# Fitting a nanobody to a vitellogenin surface

How do you grip a surface that mixes large aromatic rings with polar and charged groups? The site considered here, on vitellogenin from the zebra mussel Dreissena polymorpha, sets tryptophans and a tyrosine among asparagines, serines and acidic residues. A binder has to cover the rings without leaving the polar groups buried and short of partners.

The target, possibly a single domain of the protein: MWQEDPNKVFTVRGKSVQNVKISSDSKECSIAAICVLPDRQVLVADNNNENIKLLDQQYQVVSHWNATTWPWAMCQISASEVAVTLENGYIHEVQFIKVNNRQLVTVKNLKLRHTCNGIACHEGDLYITADTALFKYTLNGKQVSKMYEDTSDSYTGLCKNDIILISSG

The starting nanobody: QVQLQESGGGLVQPGGSLRLSCAASGTILKFRIMGWYRQAPGKERELVASINRGDNAYYAESVEGRFTISRDNVKNTLYLQMNSLKPEDTAMYYCRDINGRSWGQGTQVTVSS

Structure prediction before any mutation:
Amino acid sequence: MWQEDPNKVFTVRGKSVQNVKISSDSKECSIAAICVLPDRQVLVADNNNENIKLLDQQYQVVSHWNATTWPWAMCQISASEVAVTLENGYIHEVQFIKVNNRQLVTVKNLKLRHTCNGIACHEGDLYITADTALFKYTLNGKQVSKMYEDTSDSYTGLCKNDIILISSG
Amino acid sequence: QVQLQESGGGLVQPGGSLRLSCAASGTILKFRIMGWYRQAPGKERELVASINRGDNAYYAESVEGRFTISRDNVKNTLYLQMNSLKPEDTAMYYCRDINGRSWGQGTQVTVSS
């Protein structure tokens, strides 16, 4: 008879709340994505204010980048570079942003011909989801393959095990 | 299964107004990016307006200032208020979950004298 497993309580140790609102924000912040870099700086995507904020190691906002539309998901490309999906139904883009000397600098922008709601980077390739499909791209923006497409009329969806992990898992 | 049912279209004179509705089932609109699209005869469907979960709206340049997208999360219904209608707004109007594949059957808007 085991005693601890079904009743084990996980306790959060140490928590803090940081206000990431900046003076140019006109709306309540709505954080759609967070990325922690190896140097412990933090990027947050604020969907409502249409920007990306850079937090230092003390979680103070030190820079921001104004997006062309609504940021949704981020993935890390390298120690100082991330990719961000921007999506509003008309604009379908992946924006690459680099942290340089506590500043956010644009690197490149990929324009897609499909919606983009999730993104991951694995072994130098990008994996981008639309609701019913998974796409693989090189970092230069060449579409390598469409790895999955749900063709069901009911849109119930069939997912394969090789569908990429879109969340920050 | 997601179902989207548009209504509120009709015939209207230039300068008039219409309010389109899109009742949704099988999805919860407050968690989605929703859009209104239109298709005039012989043309491709185009996005007219979209709305994110925080109620930020995007409008096509041709309708900005005249159309307003909104939603009622209690009724699970998307709206498009169309003011100052012009003959070039004549089209079949569709609502859509931007990231989904589901389209409604559409509602016809005809602006003519």
């Amino acid at each position: 008879m085991w005693q601890e497993d079904p009743n084990k309580v996980f306790t959060v140790r140490g928590k803090s709340v940081q206000n990431v609102k900046i003076s140019s924000d006109s709306k309540e912040c709505s954080i759609a994505a967070i990325c922690v870099l190896p140097d412990r700086q933090v990027l947050v995507a604020d969907n409502n204010n249409e920007n990306i904020k850079l937090l230092d190691q003390q979680y103070q906002v030190v820079s921001h980048w104004n997006a062309t539309t609504w940021p949704w998901a981020m993935c890390q490309i390298s120690a100082s570079e991330v990719a961000v999906t921007l999506e509003n139904g008309y604009i379908h883009e992946v924006q690459f942003i680099k942290v340089n000397n506590r500043q956010l600098v644009t690197v490149k922008n990929l324009k897609l011909r499909h919606t983009c709601n999730g993104i991951a980077c694995h072994e130098g390739d990008l994996y981008i989801t639309a609701d019913t499909a998974l796409f693989k791209y090189t970092l230069n923006g060449k579409q390598v393959s469409k790895m999955y497409e749900d063709t069901s009329d009911s849109y119930t969806g069939l997912c394969k095990n090789d569908i990429i992990l879109i969340s920050s898992g | 299964q997601v179902q989207l049912q548009e209504s509120g279209g009709g015939l209207v004179q230039p300068g008039g107004s219409l309010r389109l509705s899109c009742a949704a089932s099988g999805t919860i609109l407050k968690f989605r990016i929703m859009g209104w699209y239109r298709q005039a005869p012989g043309k491709e469907r185009e996005l007219v307006a979209s709305i994110n979960r925080g109620d930020n709206a995007y409008y096509a340049e041709s309708v900005e200032g005249r159309f307003t997208i909104s939603r009622d999360n209690v009724k699970n219904t998307l709206y498009l208020q169309m003011n100052s209608l012009k003959p070039e707004d004549t089209a079949m109007y569709y609502c859509r979950d931007i990231n989904g594949r589901s389209w409604g059957q559409g509602t016809q808007v005809t602006v003519s004298s």

All structures and binding outcomes here are computational estimates, and none has been measured. Residues are numbered sequentially along each chain, without an antibody numbering scheme.

At the start, the binder's Ile33, in the CDR1 loop, rests on target Trp70 and Trp72. CDR2 also gathers around Trp70, framework Leu47 lies against target Tyr90, and CDR3 reaches target Asn117 and Thr132. Every mutation is in the binder, and each mutant is built from and compared with the best design so far.

## CDR2 and its neighbouring loops

Q: What happens with Ala57Thr and Tyr58Arg in CDR2, plus Arg101Ser in CDR3?

A: Predicted binding is improved, and all three are carried forward. Residue 57 still only grazes target Trp70. Arg58 keeps the tyrosine's packing on target Trp70 and Asn88 but leaves Tyr90. Ser101 sits against target Asp131, giving up the arginine's contacts with Thr132 and Asp150. Elsewhere, binder Arg53 and Gly54 gain hydrogen bonds to target Ser30, Asn47 and Lys27. No single mutation can take the credit.

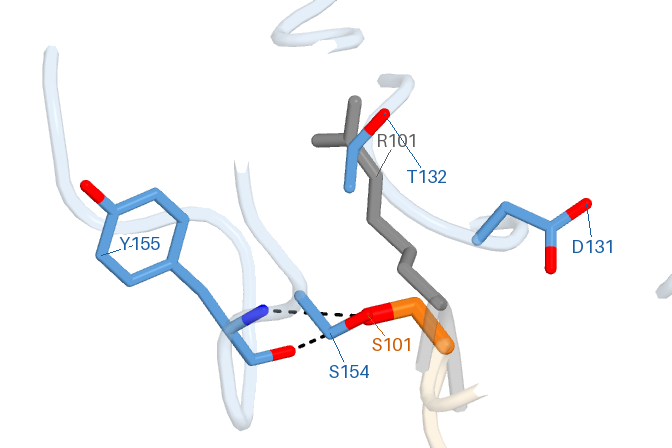
Arg101Ser near target Asp131 and Thr132, with the old binder laid onto the new pose; close-ups show old side chains in gray, new ones in orange and target residues in blue. In every panel, a dashed line is a polar contact in that particular model; the discussion ignores those that don't recur across predictions.

Q: How does the binder respond to Arg53Lys and Asn56His in CDR2, with Arg96His in CDR3?

A: It is predicted to bind far more weakly, and no reliable pose emerges. Arg53 had hydrogen-bonded to target Ser30, Asn56 to target Lys27 and Asn48, and Arg96 had formed a salt bridge with target Asp131. Histidine is shorter than arginine and mostly neutral, so it may not sustain that bridge, but the three effects cannot be separated.

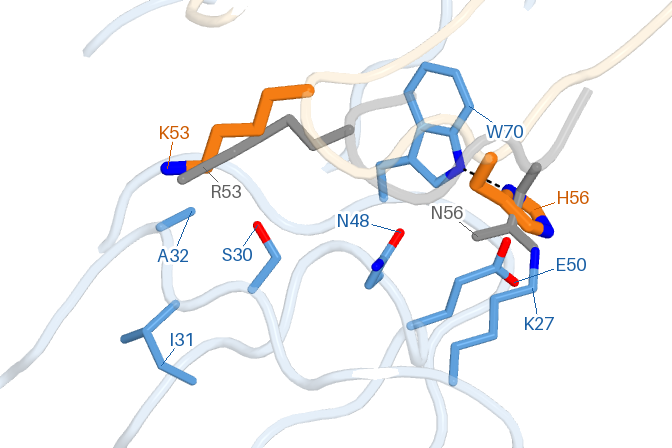
Asn56His and Arg53Lys with target Lys27, Ser30, Asn48 and Trp70.

Q: What about Ile33Thr, Ser50Asn and Ser102Ala, one in each CDR?

A: The modelled interface deteriorates sharply. Thr33 still meets both target tryptophans, Asn50 keeps the serine's hydrogen bond to the target's Asn88 backbone, and Ala102 merely brushes target Asp153. However, binder residues 52 and 53 lose hydrogen bonds to target Asn47. A smaller, more polar residue 33 may cover the rings less well, though any of the mutations could contribute.

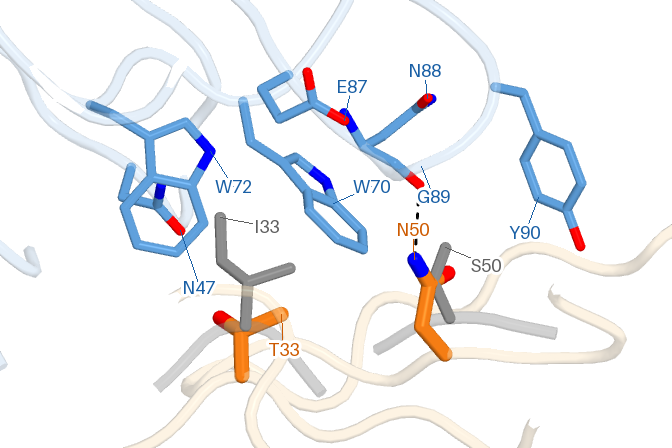
Ser50Asn and Ile33Thr near target Trp70, Trp72 and Asn88.

Q: What does Asn52Met, in CDR2, do on its own?

A: This mutation is expected to reduce affinity greatly, leaving no trustworthy pose. Asn52 had nestled against target Trp70 and Asn47, hydrogen-bonding to the latter's backbone. Methionine is longer and cannot donate that bond, which suggests the spot favors a compact polar group.

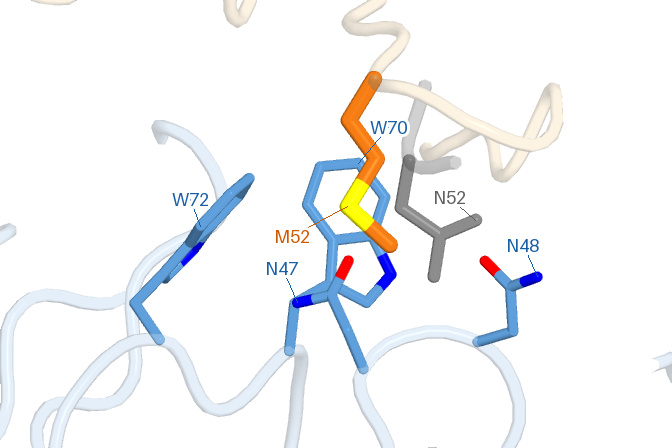
Asn52Met among target Asn47, Asn48, Trp70 and Trp72.

Q: And Arg53Lys by itself?

A: Predicted binding is reduced. Lysine keeps the charge and the packing on target Trp72, but trades the hydrogen bonds with target Ser30 and Asn47 for one to the Ile31 backbone. Binder Gly54 also loses its bond to target Lys27. In this pose, charge alone apparently cannot replace arginine's broad hydrogen-bonding head, so Arg53 stays.

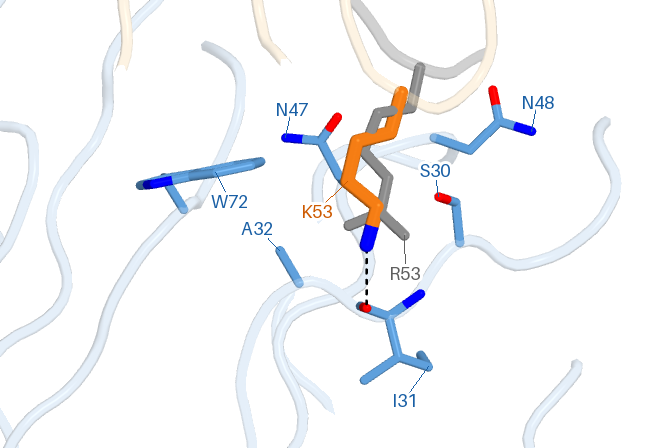
Arg53Lys with target Ser30, Ile31, Asn47 and Trp72.

## Around the tryptophans

Q: How does the same exchange fare in CDR1, as Arg32Lys?

A: The mutant is predicted to bind more tightly and becomes the best design so far. Where arginine only skimmed target Trp72, lysine lies against it and forms a salt bridge with target Asp162. The pose shifts: binder Ile33 adds packing on target Glu87 and Asn88, and the backbone of binder Val48 bonds to target Tyr90, while Arg53 lets go of target Ser30. The slimmer lysine may allow this reseating.

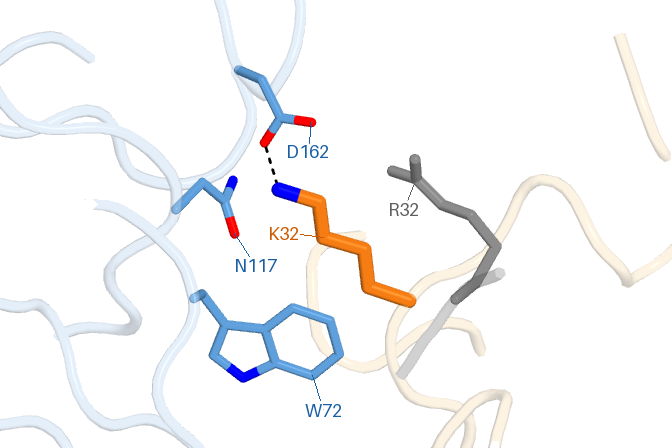
Arg32Lys with target Trp72, Asn117 and Asp162.

Q: With Lys32 in place, what does Arg53Ser do?

A: Predicted binding is about the same, and the mutation is not kept. Arg53 now hardly reaches target Trp72, whereas serine hydrogen-bonds to target Ser30 and Asn48. The pose moves again, and binder Lys32 and Ile33 come off Trp72. The gains and losses seem to cancel.

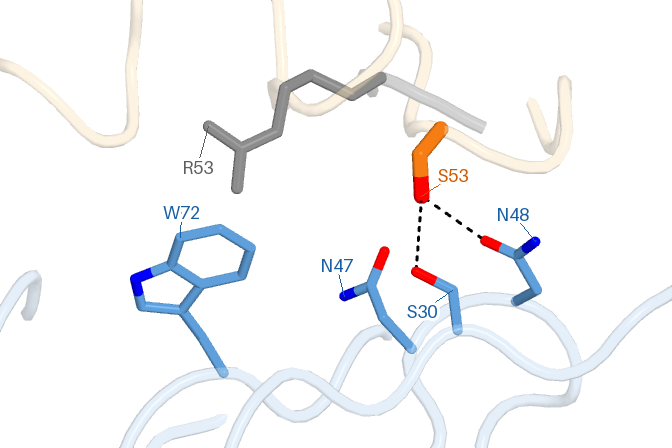
Arg53Ser beside target Ser30, Asn47, Asn48 and Trp72.

Q: What follows from combining Lys32His, Ile33Arg and Arg53Tyr?

A: Predicted binding is greatly reduced, with no dependable pose. Arg53 had little contact to lose, but Lys32 and Ile33 had together covered target Trp72, with Ile33 also on Trp70. Putting a long, charged arginine in the isoleucine's place is a plausible culprit, though this mutant does not isolate it.

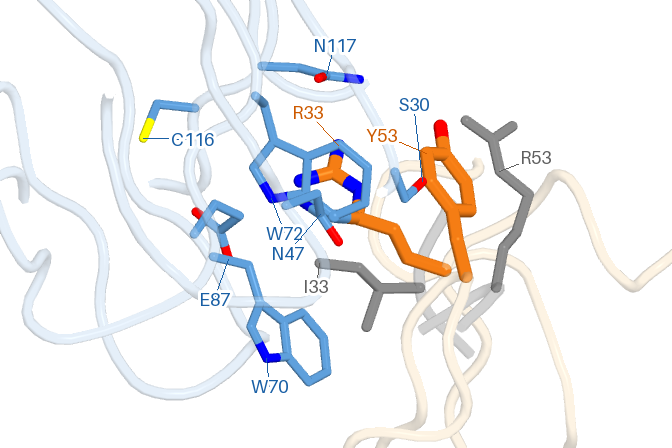
Ile33Arg and Arg53Tyr near target Ser30, Trp70, Trp72 and Glu87.

Q: What is the effect of Gly100Ser in CDR3?

A: It is expected to hurt badly. Both residues make only glancing contact with target Asp131, so local contacts do not explain the drop. Farther away, binder Lys32 leaves target Trp72, and Ile33 leaves target Glu87 and Asn88. Glycine may permit a loop shape that a side chain disfavors.

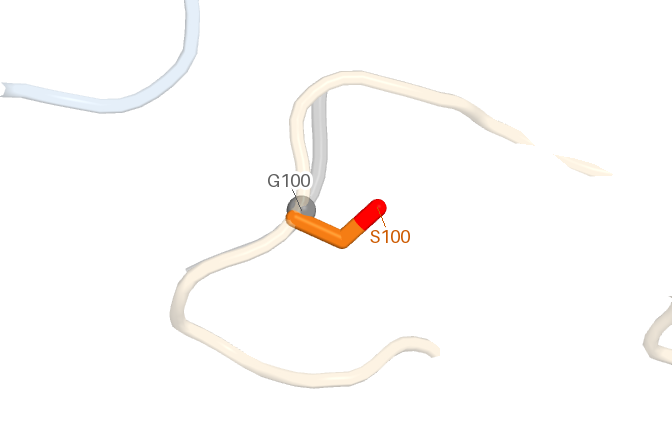
Gly100Ser, with the old binder laid onto the new pose and no target residue close enough to be drawn.

Q: How does Ile33His fare in CDR1?

A: The modelled interface becomes much worse. Histidine touches the same target residues as isoleucine: Trp70, Trp72, Glu87 and Asn88. Yet binder Lys32 slips off Trp72, and binder Ala60 stops packing on target Tyr90. A flat, polar ring probably fills this space less well than a branched hydrocarbon, even with the same neighbours.

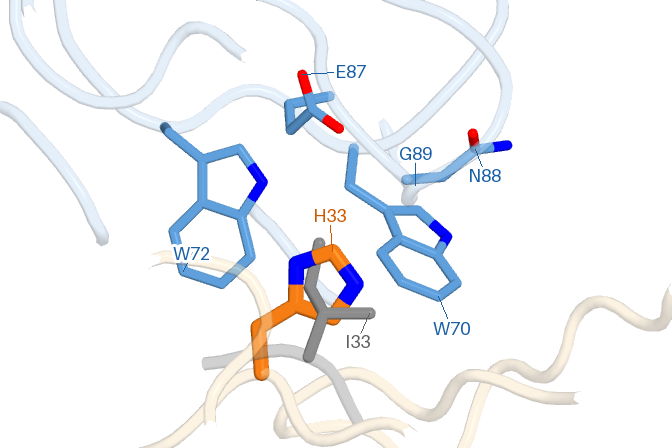
Ile33His with target Trp70, Trp72, Glu87 and Asn88.

## The edge by target Tyr90

Q: What does Tyr59Met do at the end of CDR2?

A: Predicted binding is essentially unchanged, and Tyr59 stays. Either side chain has only marginal contact with target Tyr90. Binder Ala60 loses its packing on that ring, apparently at little cost.

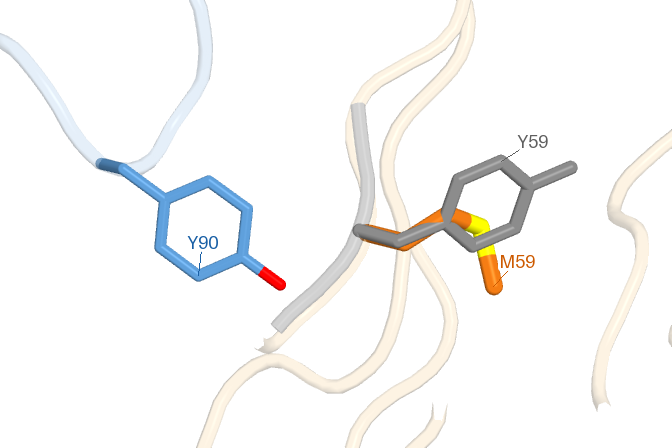
Tyr59Met beside target Tyr90.

Q: What if Arg58Tyr restores the starting residue next door?

A: The modelled interface is about as good as before, so Arg58 remains. In the current pose, arginine packs on target Trp70, Asn88 and Tyr90 and forms a salt bridge with target Glu50. Tyrosine keeps the packing without the bridge, and backbone bonds from binder Leu47, Val48 and Ala60 to Tyr90 disappear. The shared packing may be what matters most here.

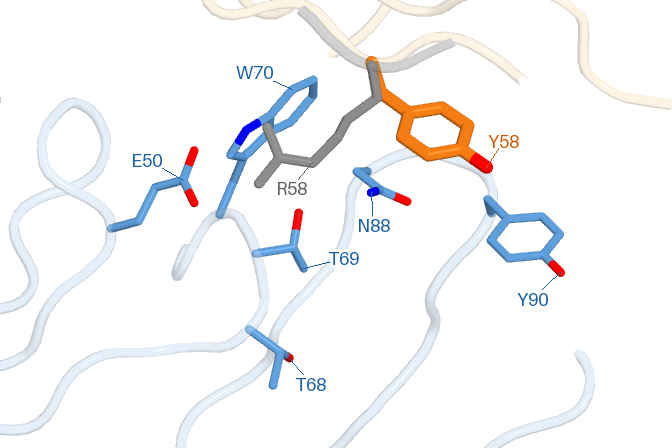
Arg58Tyr among target Glu50, Trp70, Asn88 and Tyr90.

Q: And Tyr59Leu?

A: Expected affinity holds level, and leucine is not adopted. It sits at the fringe of target Tyr90, as tyrosine does. With methionine behaving similarly, this side chain seems to contribute little to the interface.

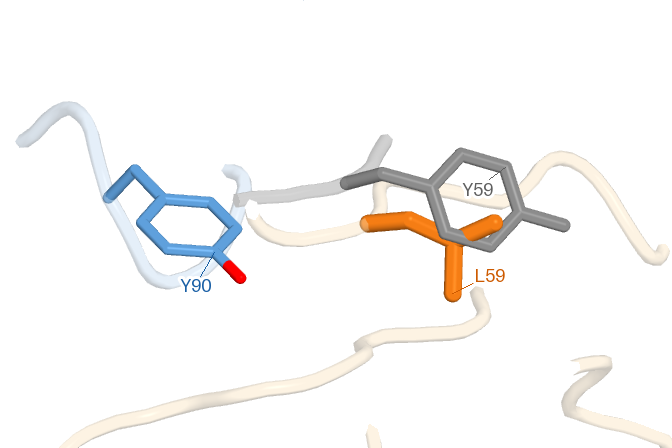
Tyr59Leu next to target Tyr90.

## The polar rim and the loops beside it

Q: What happens with Lys32Arg, Gly54Phe and Gly100Arg, spread over the three CDRs?

A: The mutant is predicted to bind much more weakly. Both new arginines form salt bridges with target Asp131, and Phe54 packs on target Ser30, Asn47 and Trp72. But residue 32 gives up Trp72 and Asp162, and binder Ile33 loses target Trp70, Glu87 and Asn88. The new contacts seem a poor trade for that central packing, whichever mutation is responsible.

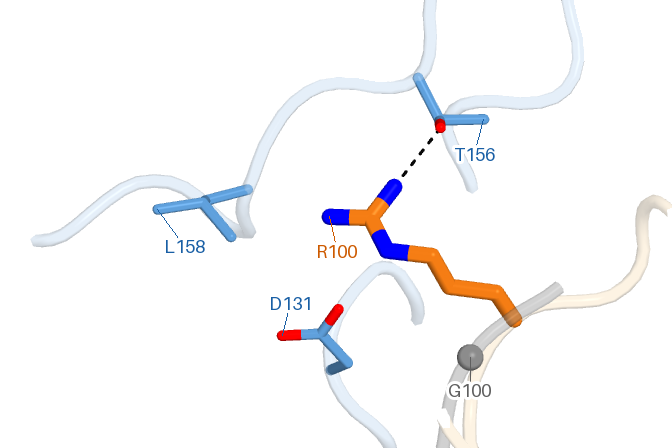
Gly100Arg near target Asp131, Thr156 and Leu158.

Q: What does Gly54Asn do in CDR2?

A: It is expected to enhance affinity and joins the best design so far. Glycine had scarcely reached target Asn48. Asparagine packs against it and hydrogen-bonds to target Ser30 and Asn47, while binder Asn52 gives up its own bond to Asn47. A small amide, able to both donate and accept hydrogen bonds, appears well matched to this polar patch.

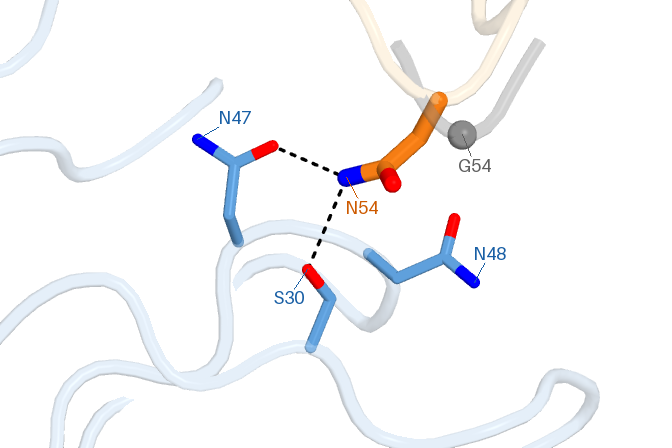
Gly54Asn with target Ser30, Asn47 and Asn48.

Q: How about Lys32Tyr and Ile33Phe in CDR1, with Ile98Glu in CDR3?

A: Predicted binding falls steeply, and no credible pose is found. Lys32 had been lying on target Trp72 and Ser168, Ile33 on both tryptophans, and Ile98 on target Glu87 and Thr115. The added rings may crowd the tryptophans, and Glu98 may repel Glu87, but neither idea is tested separately.

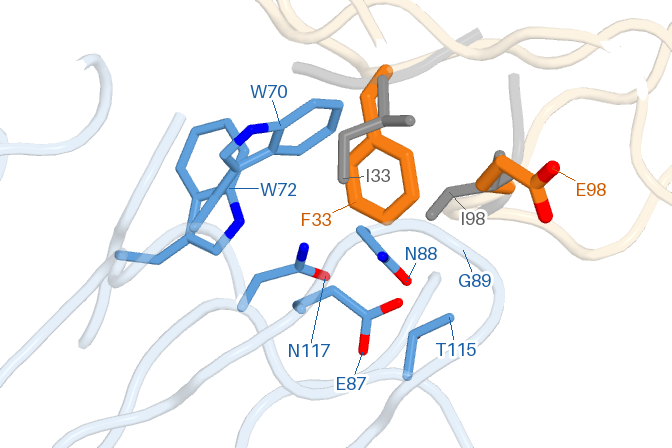
Ile33Phe and Ile98Glu near target Trp70, Trp72, Glu87 and Thr115.

Q: What about Lys32Thr alone?

A: This is expected to hurt affinity severely, and the pose becomes uncertain. Short, branched threonine probably cannot reproduce lysine's reach across target Trp72 to Ser168, and it removes the charge too. Since arginine also does worse than lysine, shape seems to matter as well as charge.

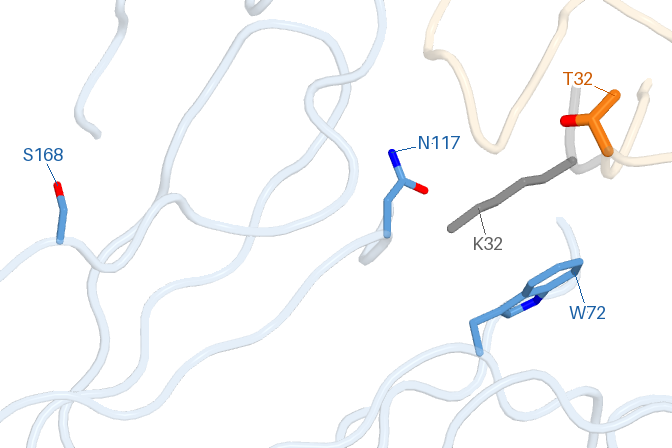
Lys32Thr with target Trp72, Asn117 and Ser168.

Q: What does Arg53Phe do in CDR2?

A: The modelled interface deteriorates greatly, with no well-defined pose. Arg53 only grazes target Ser168 and Gly169, so lost contacts do not account for this. Serine was tolerated in an earlier design, which suggests that the trouble is a rigid hydrophobic ring in polar surroundings.

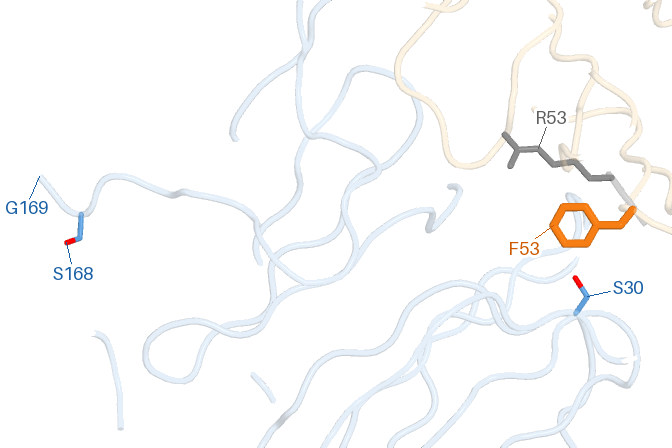
Arg53Phe near target Ser30, Ser168 and Gly169.

## What this target asks of a binder

The best design overall carries Arg32Lys, Gly54Asn, Ala57Thr, Tyr58Arg and Arg101Ser. It is predicted to bind far more tightly than the starting nanobody, with a confidently modelled interface.

Its sequence: QVQLQESGGGLVQPGGSLRLSCAASGTILKFKIMGWYRQAPGKERELVASINRNDNTRYAESVEGRFTISRDNVKNTLYLQMNSLKPEDTAMYYCRDINGSSWGQGTQVTVSS

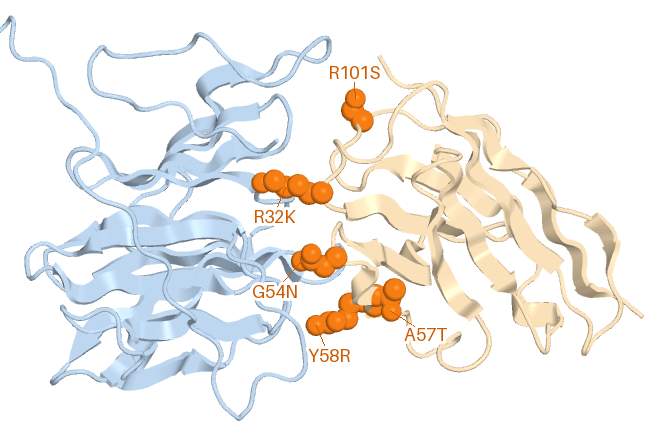
The final complex, with the target in pale blue, the binder in pale orange and side chains that differ from the start as orange spheres.

At the centre, the predictions favor covering target Trp70 and Trp72 with a branched hydrophobic residue, Ile33, beside a long, slender Lys32. The lysine's salt bridge to target Asp162 is absent from the final model, while its packing on Trp72 persists. Binder position 58 adds a broad side chain over Trp70 and Tyr90, with arginine or tyrosine serving about equally.

Around that core, they favor compact polar groups. Binder Asn52 rests on the tryptophans, Ser50 bonds to the target's Asn88 backbone, and Asn54 and Asn56 pair with the rim of target Lys27, Ser30, Asn47 and Asn48. On the other flanks, the backbone of binder Leu47, Val48 and Ala60 holds target Tyr90, while binder Ile98 and Asn99 engage target Glu87, Thr115 and Asn117.

Binder position 59 tolerates methionine or leucine, and 53 can take serine. The predictions argue against threonine at 32, histidine at 33, methionine at 52, lysine or phenylalanine at 53, and replacing Gly100. Above all, they favor preserving the fit over the tryptophans ahead of adding salt bridges at the edge.